Designing a nanobody against archaeal Gar1

A lysine near the start of the chain stood out at this site on Gar1, an archaeal H/ACA RNA-protein complex protein. It offered a binder both a positive charge and a long hydrocarbon stem, on a strand near a hydrophobic patch and an acidic loop. Nothing was tested at the bench, and every structure and effect on binding was a model's prediction.

The target sequence: MVKKLKKIGRVLHHSKSARPLLICEVNGYVERHTRIFNEEVGEIGHLAEVFGPVEHPYGKIEVDAKYEEYRGPLFVIEE

The starting nanobody: EVQLVESGGGLVQAGGSLRLSCVASGINVELNKMAWYRQPPGNERDWVATIYGDLYNDADSVKGRFTVSRDNAKNTLYLQMNSLEPEDTATYYCWDFNNKIWGQGTLVTVSS

Modelled complex:
Amino acid sequence: MVKKLKKIGRVLHHSKSARPLLICEVNGYVERHTRIFNEEVGEIGHLAEVFGPVEHPYGKIEVDAKYEEYRGPLFVIEE
Amino acid sequence: EVQLVESGGGLVQAGGSLRLSCVASGINVELNKMAWYRQPPGNERDWVATIYGDLYNDADSVKGRFTVSRDNAKNTLYLQMNSLEPEDTATYYCWDFNNKIWGQGTLVTVSS
């Protein structure tokens, strides 16, 4: 059976640090280390950290260097 | 040689259904990352849905109404379109990400 992806948010900005990180909104409950996908079912990285207010959380996503310029919506596997 | 041939398009009334087919040769639809796109008249080609392995994603505009499936024995990708709306009018294209190949397209016209 094919598993669907679920949108969790979109990229807000990227980090200019030595590590390729994306900062995003996180809609709904998403645990650290969850695999993150782009719109085209490409695995771009994982959720490294969730921070900010409980009612409006943000996420740091560690991504492969080729995805550091990605600015589209973000998805997880819907379990 | 890789070829993708779409079929199943036509004229349908709003609320109706159609199933599009994409018959592939020279590739294996089970193994490749495959997608459906559509191009409304006078507009850019828009992503509709992608299937890769056991994972699937679709555009918000078609969510809950369109379903992608495969028949591996026939090397064919399907797009089942339900609850069609006039805004779904477009030429629908099959896309193979691995070889970067489009099909010729099949026209779907949804009348109000």

Residues were numbered sequentially along each chain, without an antibody numbering scheme. In the nanobody's CDR2, D54 and Y56 paired backbone to backbone with the target strand at K3 and L5, and D58 formed a salt bridge with that lysine, target K4. Binder L55 and N57 covered the patch of target L5, F37, F75 and I77, while K33 in CDR1 reached the loop at target E40. Each mutant was made from the best design so far, the incumbent, and compared with it.

The first mutant combined D54I, L55M and N57M and was predicted to impair binding. Both methionines lay against the hydrophobic patch, but position 57 lost its hydrogen bond to the backbone of target E39, and binder W47 and F97 left the acidic loop. No single edit could be blamed.

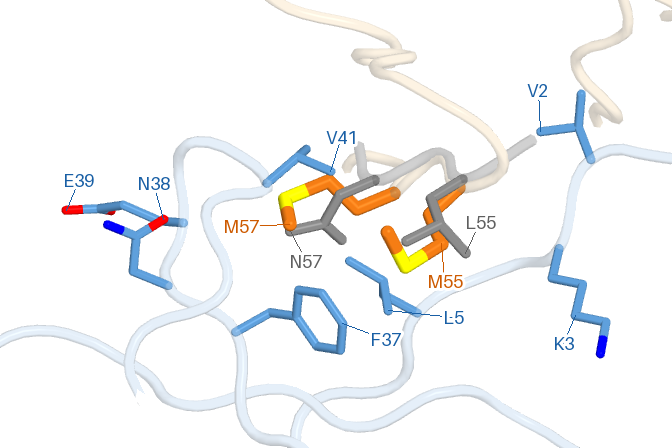
L55M and N57M near target L5, F37 and E39, with old side chains gray, new ones orange and target residues blue. Dashes in these pictures mark polar contacts in a single prediction; the discussion ignores those that don't recur across predictions.

D54E alone left computed binding about the same and was not kept. Either residue bonded to target K3 through its backbone, an interaction that should care little about one extra side-chain carbon.

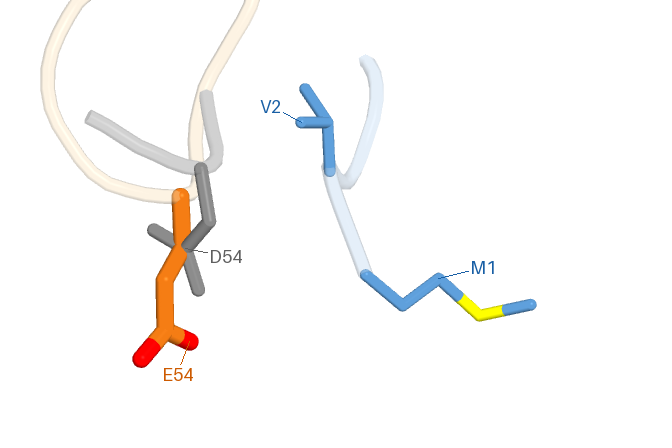
D54E beside target M1 and V2.

Together, K33Y, T50Q and Y52W were predicted to destabilize the complex greatly. The original residues had bonded to the backbone of target E40 and rested against target V41. The mutant could not be placed reliably, so crowding of that loop by three larger side chains was only a possible explanation.

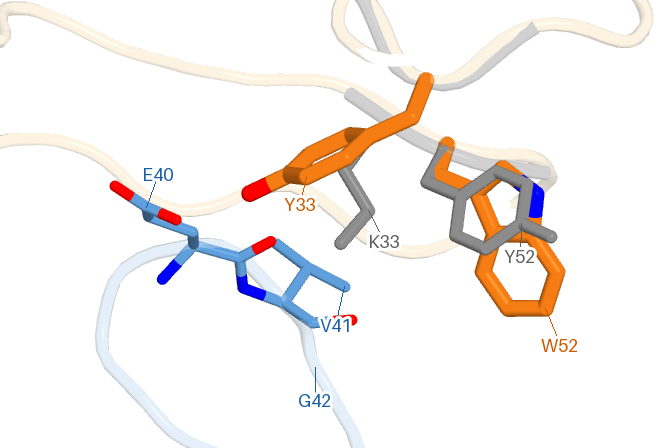
K33Y and Y52W laid onto the earlier pose, near target E40, V41 and G42.

With K33R, D54E and Y56F, computed binding went up, and this mutant became the incumbent. Binder R33 bonded to the backbones of target E40 and V41, where lysine had reached only E40. Binder F56 preserved the strand pairing and touched target K3 as well as V2 and K4, while binder L55 gained contact with target K3 and L5. The credit could not be divided among the edits.

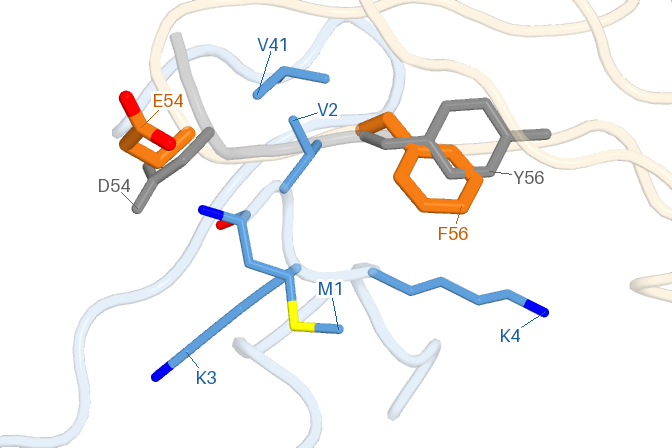
Y56F and D54E beside target V2, K3 and K4.

R33N, I51R and E54Y were predicted to impair binding severely. Binder N33 lost the hydrogen bonds to the target loop, and R51 only grazed target V2, against which isoleucine had rested. Binder Y54 added contact with target K3, but L55 and F56 each lost some of their hold on the target.

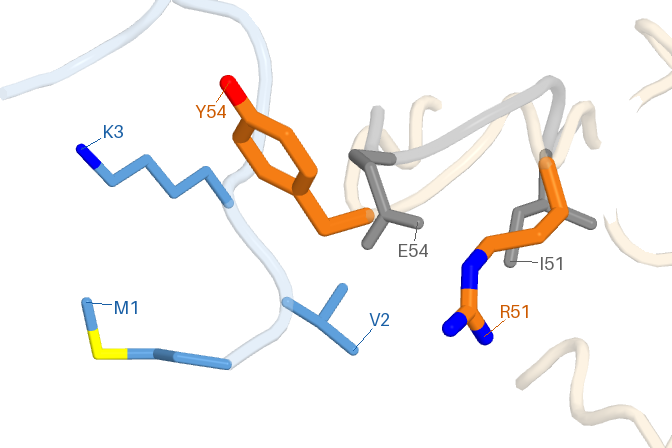
E54Y and I51R near target M1, V2 and K3.

Computed binding went down with R33Q. Glutamine kept the hydrogen bond to the backbone of target E40 but lost the one to V41. It also removed a positive charge, which probably mattered beside target E39 and E40.

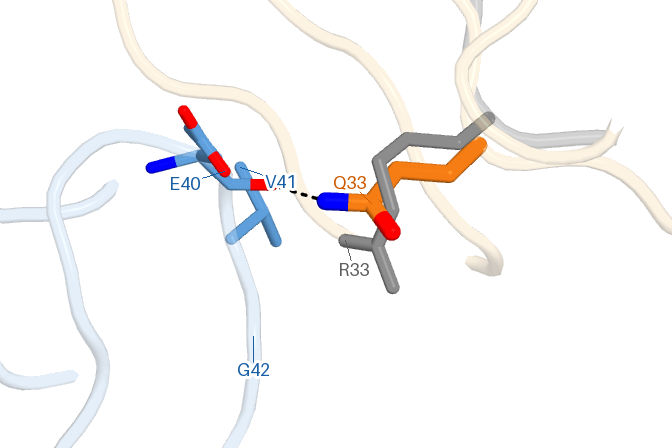
R33Q beside target E40, V41 and G42.

The reversion E54D made no appreciable difference to predicted binding, so E54 stayed. The backbone bond to target K3 again survived the exchange of one acidic side chain for the other.

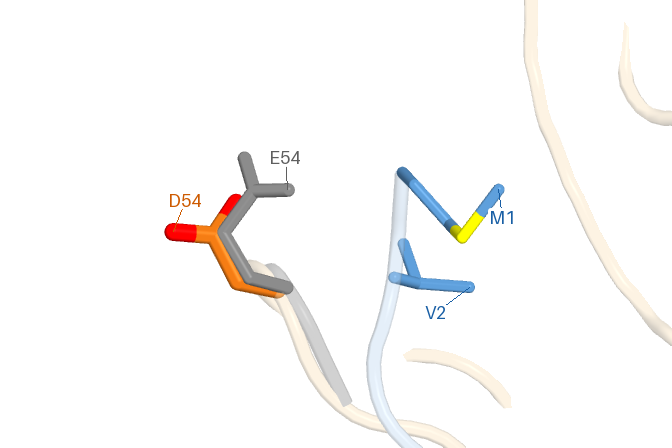
E54D beside target M1 and V2.

R33N on its own sent computed binding sharply down. Asparagine scarcely reached target E40 and V41, and binder L55 and F56 lost contacts along the target strand. Being neutral like glutamine but shorter, it suggested that reach mattered here. This edit sufficed for a large predicted loss without its two earlier companions.

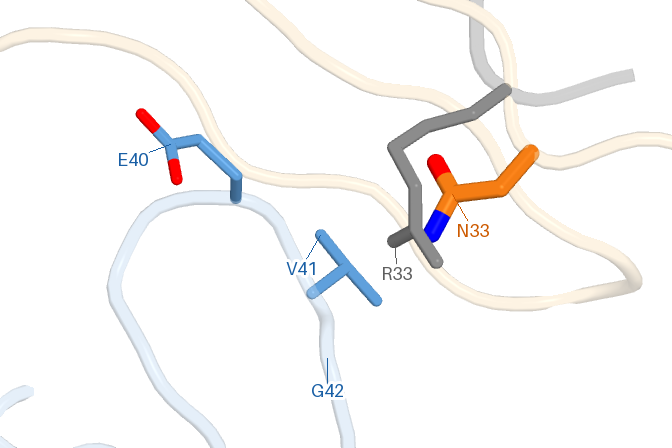
R33N beside target E40, V41 and G42.

N57L was predicted to stabilize the complex and was carried forward. Leucine gave up the hydrogen bond to the backbone of target E39 and leaned against that residue instead, while still touching target L5 and F75. Binder R33 also settled against target E40, although W47 lost touch with target E39. A nonpolar side chain of similar size probably suited the patch because burying an amide costs it favorable bonds to water.

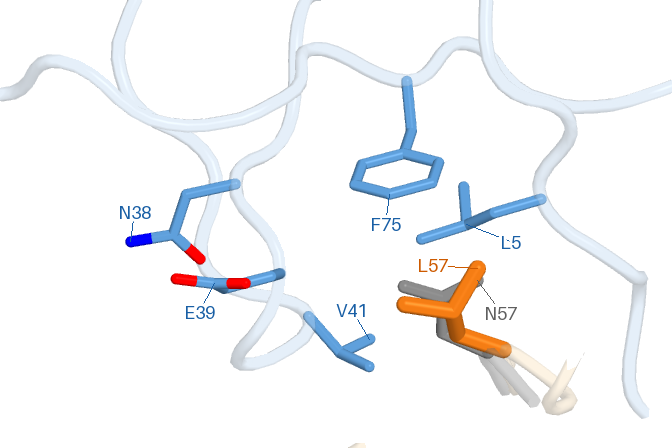
N57L among target L5, E39, V41 and F75.

F56I was predicted to impair binding greatly. The backbone bonds to target K3 and L5 remained, but isoleucine lay only against target V2, whereas the ring had also covered K3 and K4. Binder I51 and L55 lost contacts too. A compact, branched side chain apparently could not replace a broad ring along this strand, however hydrophobic it was.

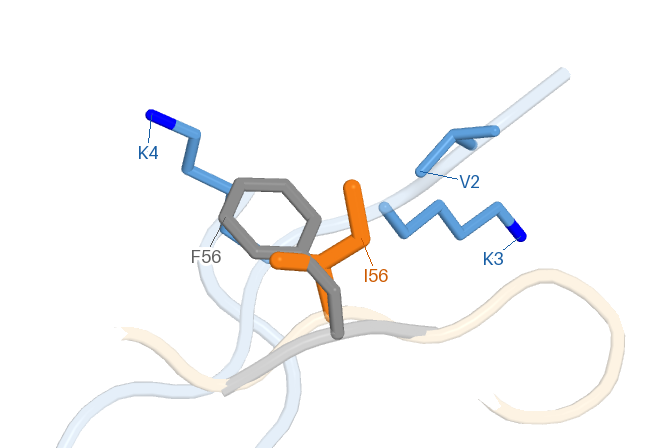
F56I beside target V2, K3 and K4.

With R33K, computed binding held about level, and the incumbent retained arginine. Lysine fitted less closely against target E40 but still bonded to its backbone. Taken with glutamine and asparagine, this pointed to a preference for a long, positive side chain of either kind.

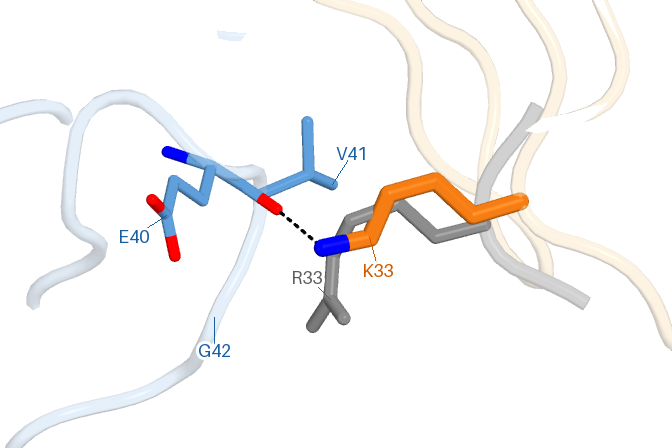
R33K beside target E40, V41 and G42.

Restoring three starting residues through E54D, F56Y and L57N was predicted to destabilize the complex. Binder N57 recovered its hydrogen bond to target E39, while Y56 and L55 no longer rested against target K3. The earlier single edit at 57 made the loss of leucine a likely contributor, though this mutant did not isolate it.

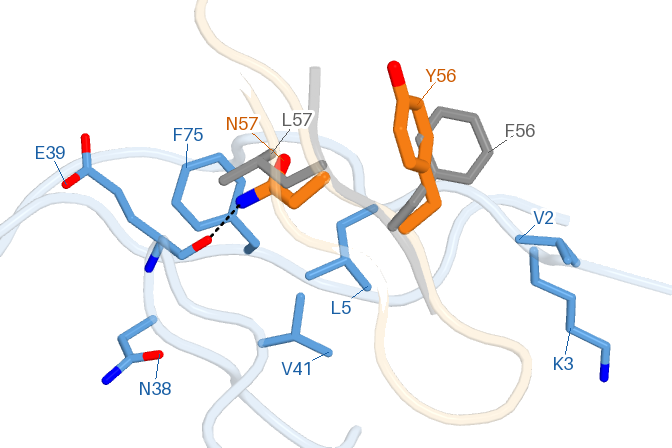
F56Y and L57N near target K3, L5, E39 and F75.

D58Q lowered computed binding. Aspartate had formed a salt bridge with target K4, which glutamine merely brushed. With no other contact changing, the charge pair was the likely source of the difference.

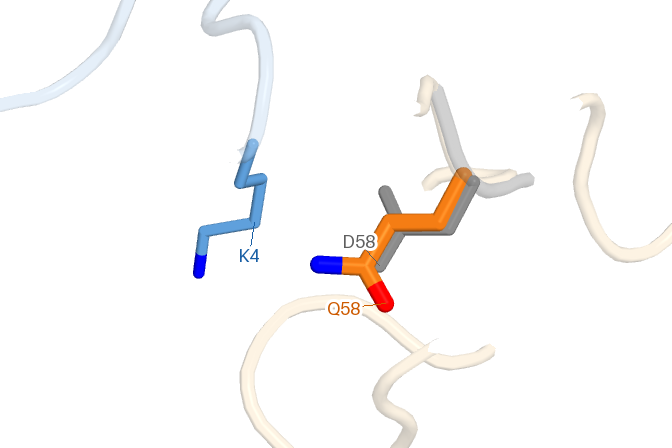
D58Q beside target K4.

The combination of Y52I, F56E and D58S was predicted to impair binding severely. It removed the rings that had met target V41 and V2 through K4, along with the acidic partner of target K4. No dependable bound arrangement emerged to show what the replacements did.

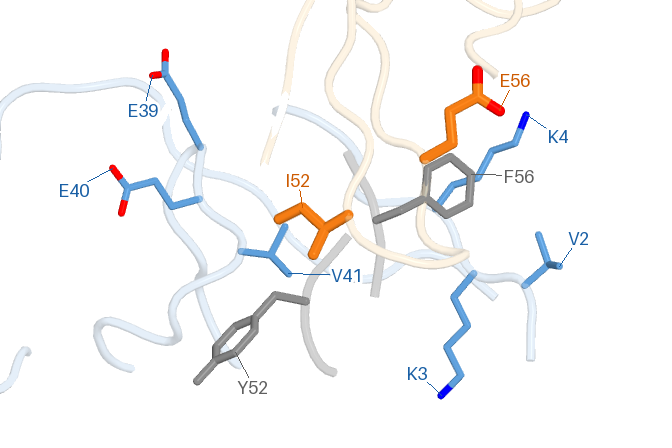
F56E and Y52I with target V2, K3, K4 and V41.

When F56E was tried alone, computed binding went down. Glutamate preserved the strand pairing, lay against target K4 and formed a salt bridge with it, but gave up the ring's contacts with target V2 and K3. The new charge pair seemed to compensate only partly, which might explain why the predicted loss was milder than with isoleucine.

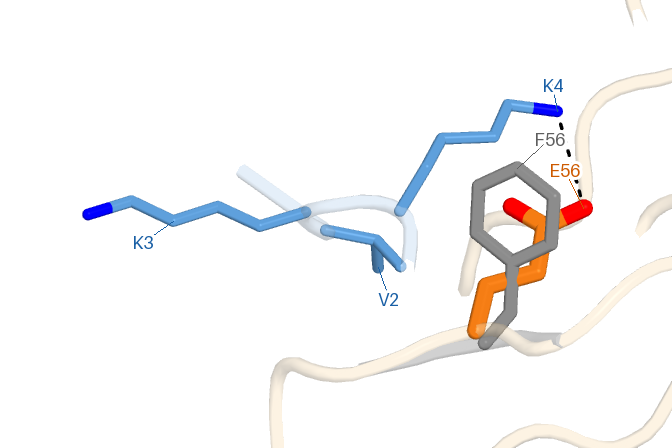
F56E beside target V2, K3 and K4.

T50R, F56N and L57I were predicted to destabilize the complex greatly. The incumbent's residues had touched target V41, the strand and the hydrophobic patch, so the edits spanned most of the site. Without a trustworthy placement of the mutant, its contacts could not explain the result.

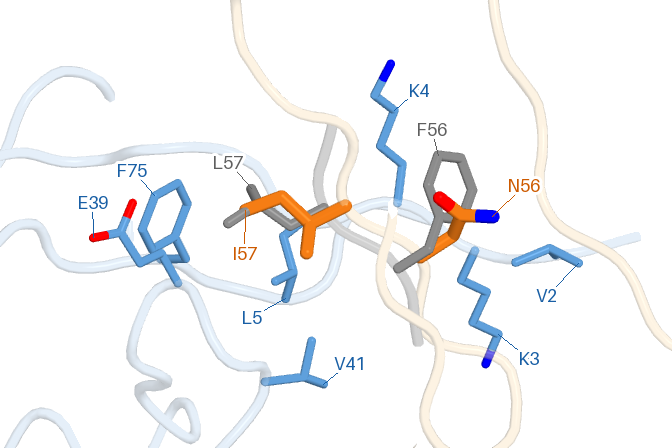
F56N and L57I with target K3, K4, L5 and F75.

L55V was predicted to improve binding and gave a new incumbent. Valine kept leucine's contacts with target L5, F37 and I77 and dropped the one with K3, while binder R33 eased away from target E40. These changes did not explain the gain. Valine's preference for strand conformations might have helped, since its neighbors on both sides paired with the target backbone.

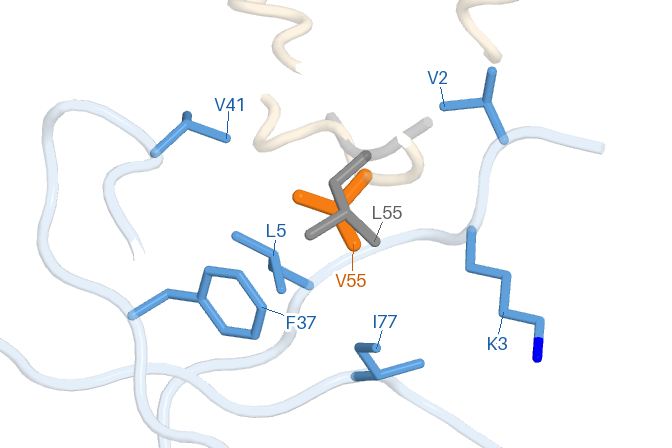
L55V among target K3, L5, F37 and I77.

F56Y left the predicted stability of the complex essentially unchanged, and phenylalanine stayed. Tyrosine made the same backbone bonds and covered target V2, K3 and K4, while binder R70 picked up a contact with target V2. The ring appeared to matter more than whether it carried a hydroxyl.

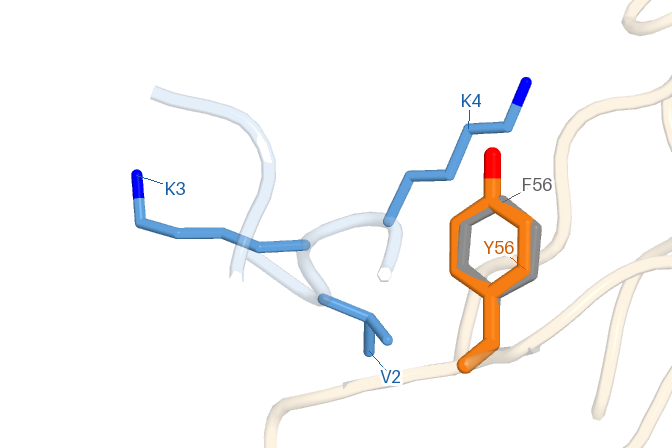
F56Y beside target V2, K3 and K4.

With V55I, F56I and D58G, computed binding fell steeply. The ring along the target strand and the salt-bridge partner of target K4 were both gone, and the mutant had no reliable position on the target. F56I had been costly alone, but the shares of the other edits remained unknown.

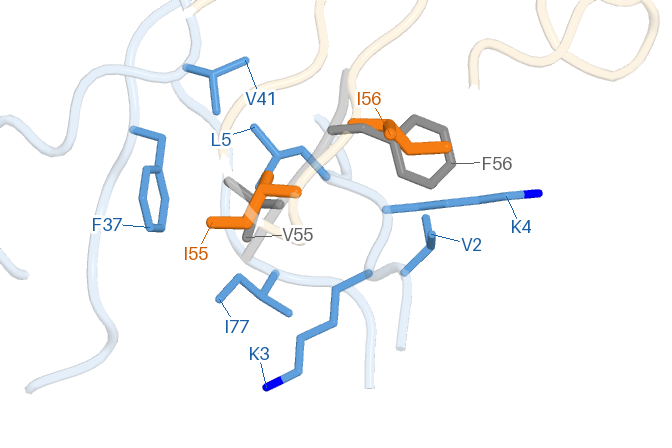
V55I and F56I with target K3, K4, L5, F37 and I77.

The best design overall was therefore the incumbent produced by L55V, carrying K33R, D54E, L55V, Y56F and N57L. It was predicted to bind far better than the starting nanobody, and its interface was modelled with confidence.

The final sequence: EVQLVESGGGLVQAGGSLRLSCVASGINVELNRMAWYRQPPGNERDWVATIYGEVFLDADSVKGRFTVSRDNAKNTLYLQMNSLEPEDTATYYCWDFNNKIWGQGTLVTVSS

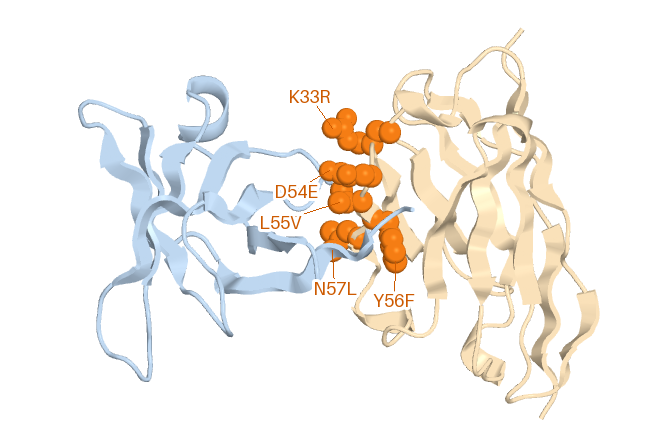
The whole final complex, with the target pale blue, the binder pale orange and the side chains that differ from the start as orange spheres.

The predictions favored a binder whose CDR2 paired with the target backbone at K3 and L5 and presented suitable side chains on both faces of that pairing. On one face, valine at 55 and leucine at 57 covered target L5, F37, F75 and I77. On the other, phenylalanine or tyrosine at 56 lay along target V2 through K4, and aspartate at 58 paired with target K4. Binder position 33 did best with arginine or lysine reaching the backbone of target E40. Position 54 accepted either acidic residue when tested, although E54 formed a salt bridge with target R35 in the final model. Binder T50 and Y52 met target V41, and binder I51 met target V2, but none was edited alone, so their requirements remained open.

The predictions argued against short or neutral side chains at 33, giving up the ring at 56, a polar amide at 57 and removing the charge at 58. They favored preserving the strand pairing together with the side chains around it, since intact backbone bonds alone did not sustain computed binding.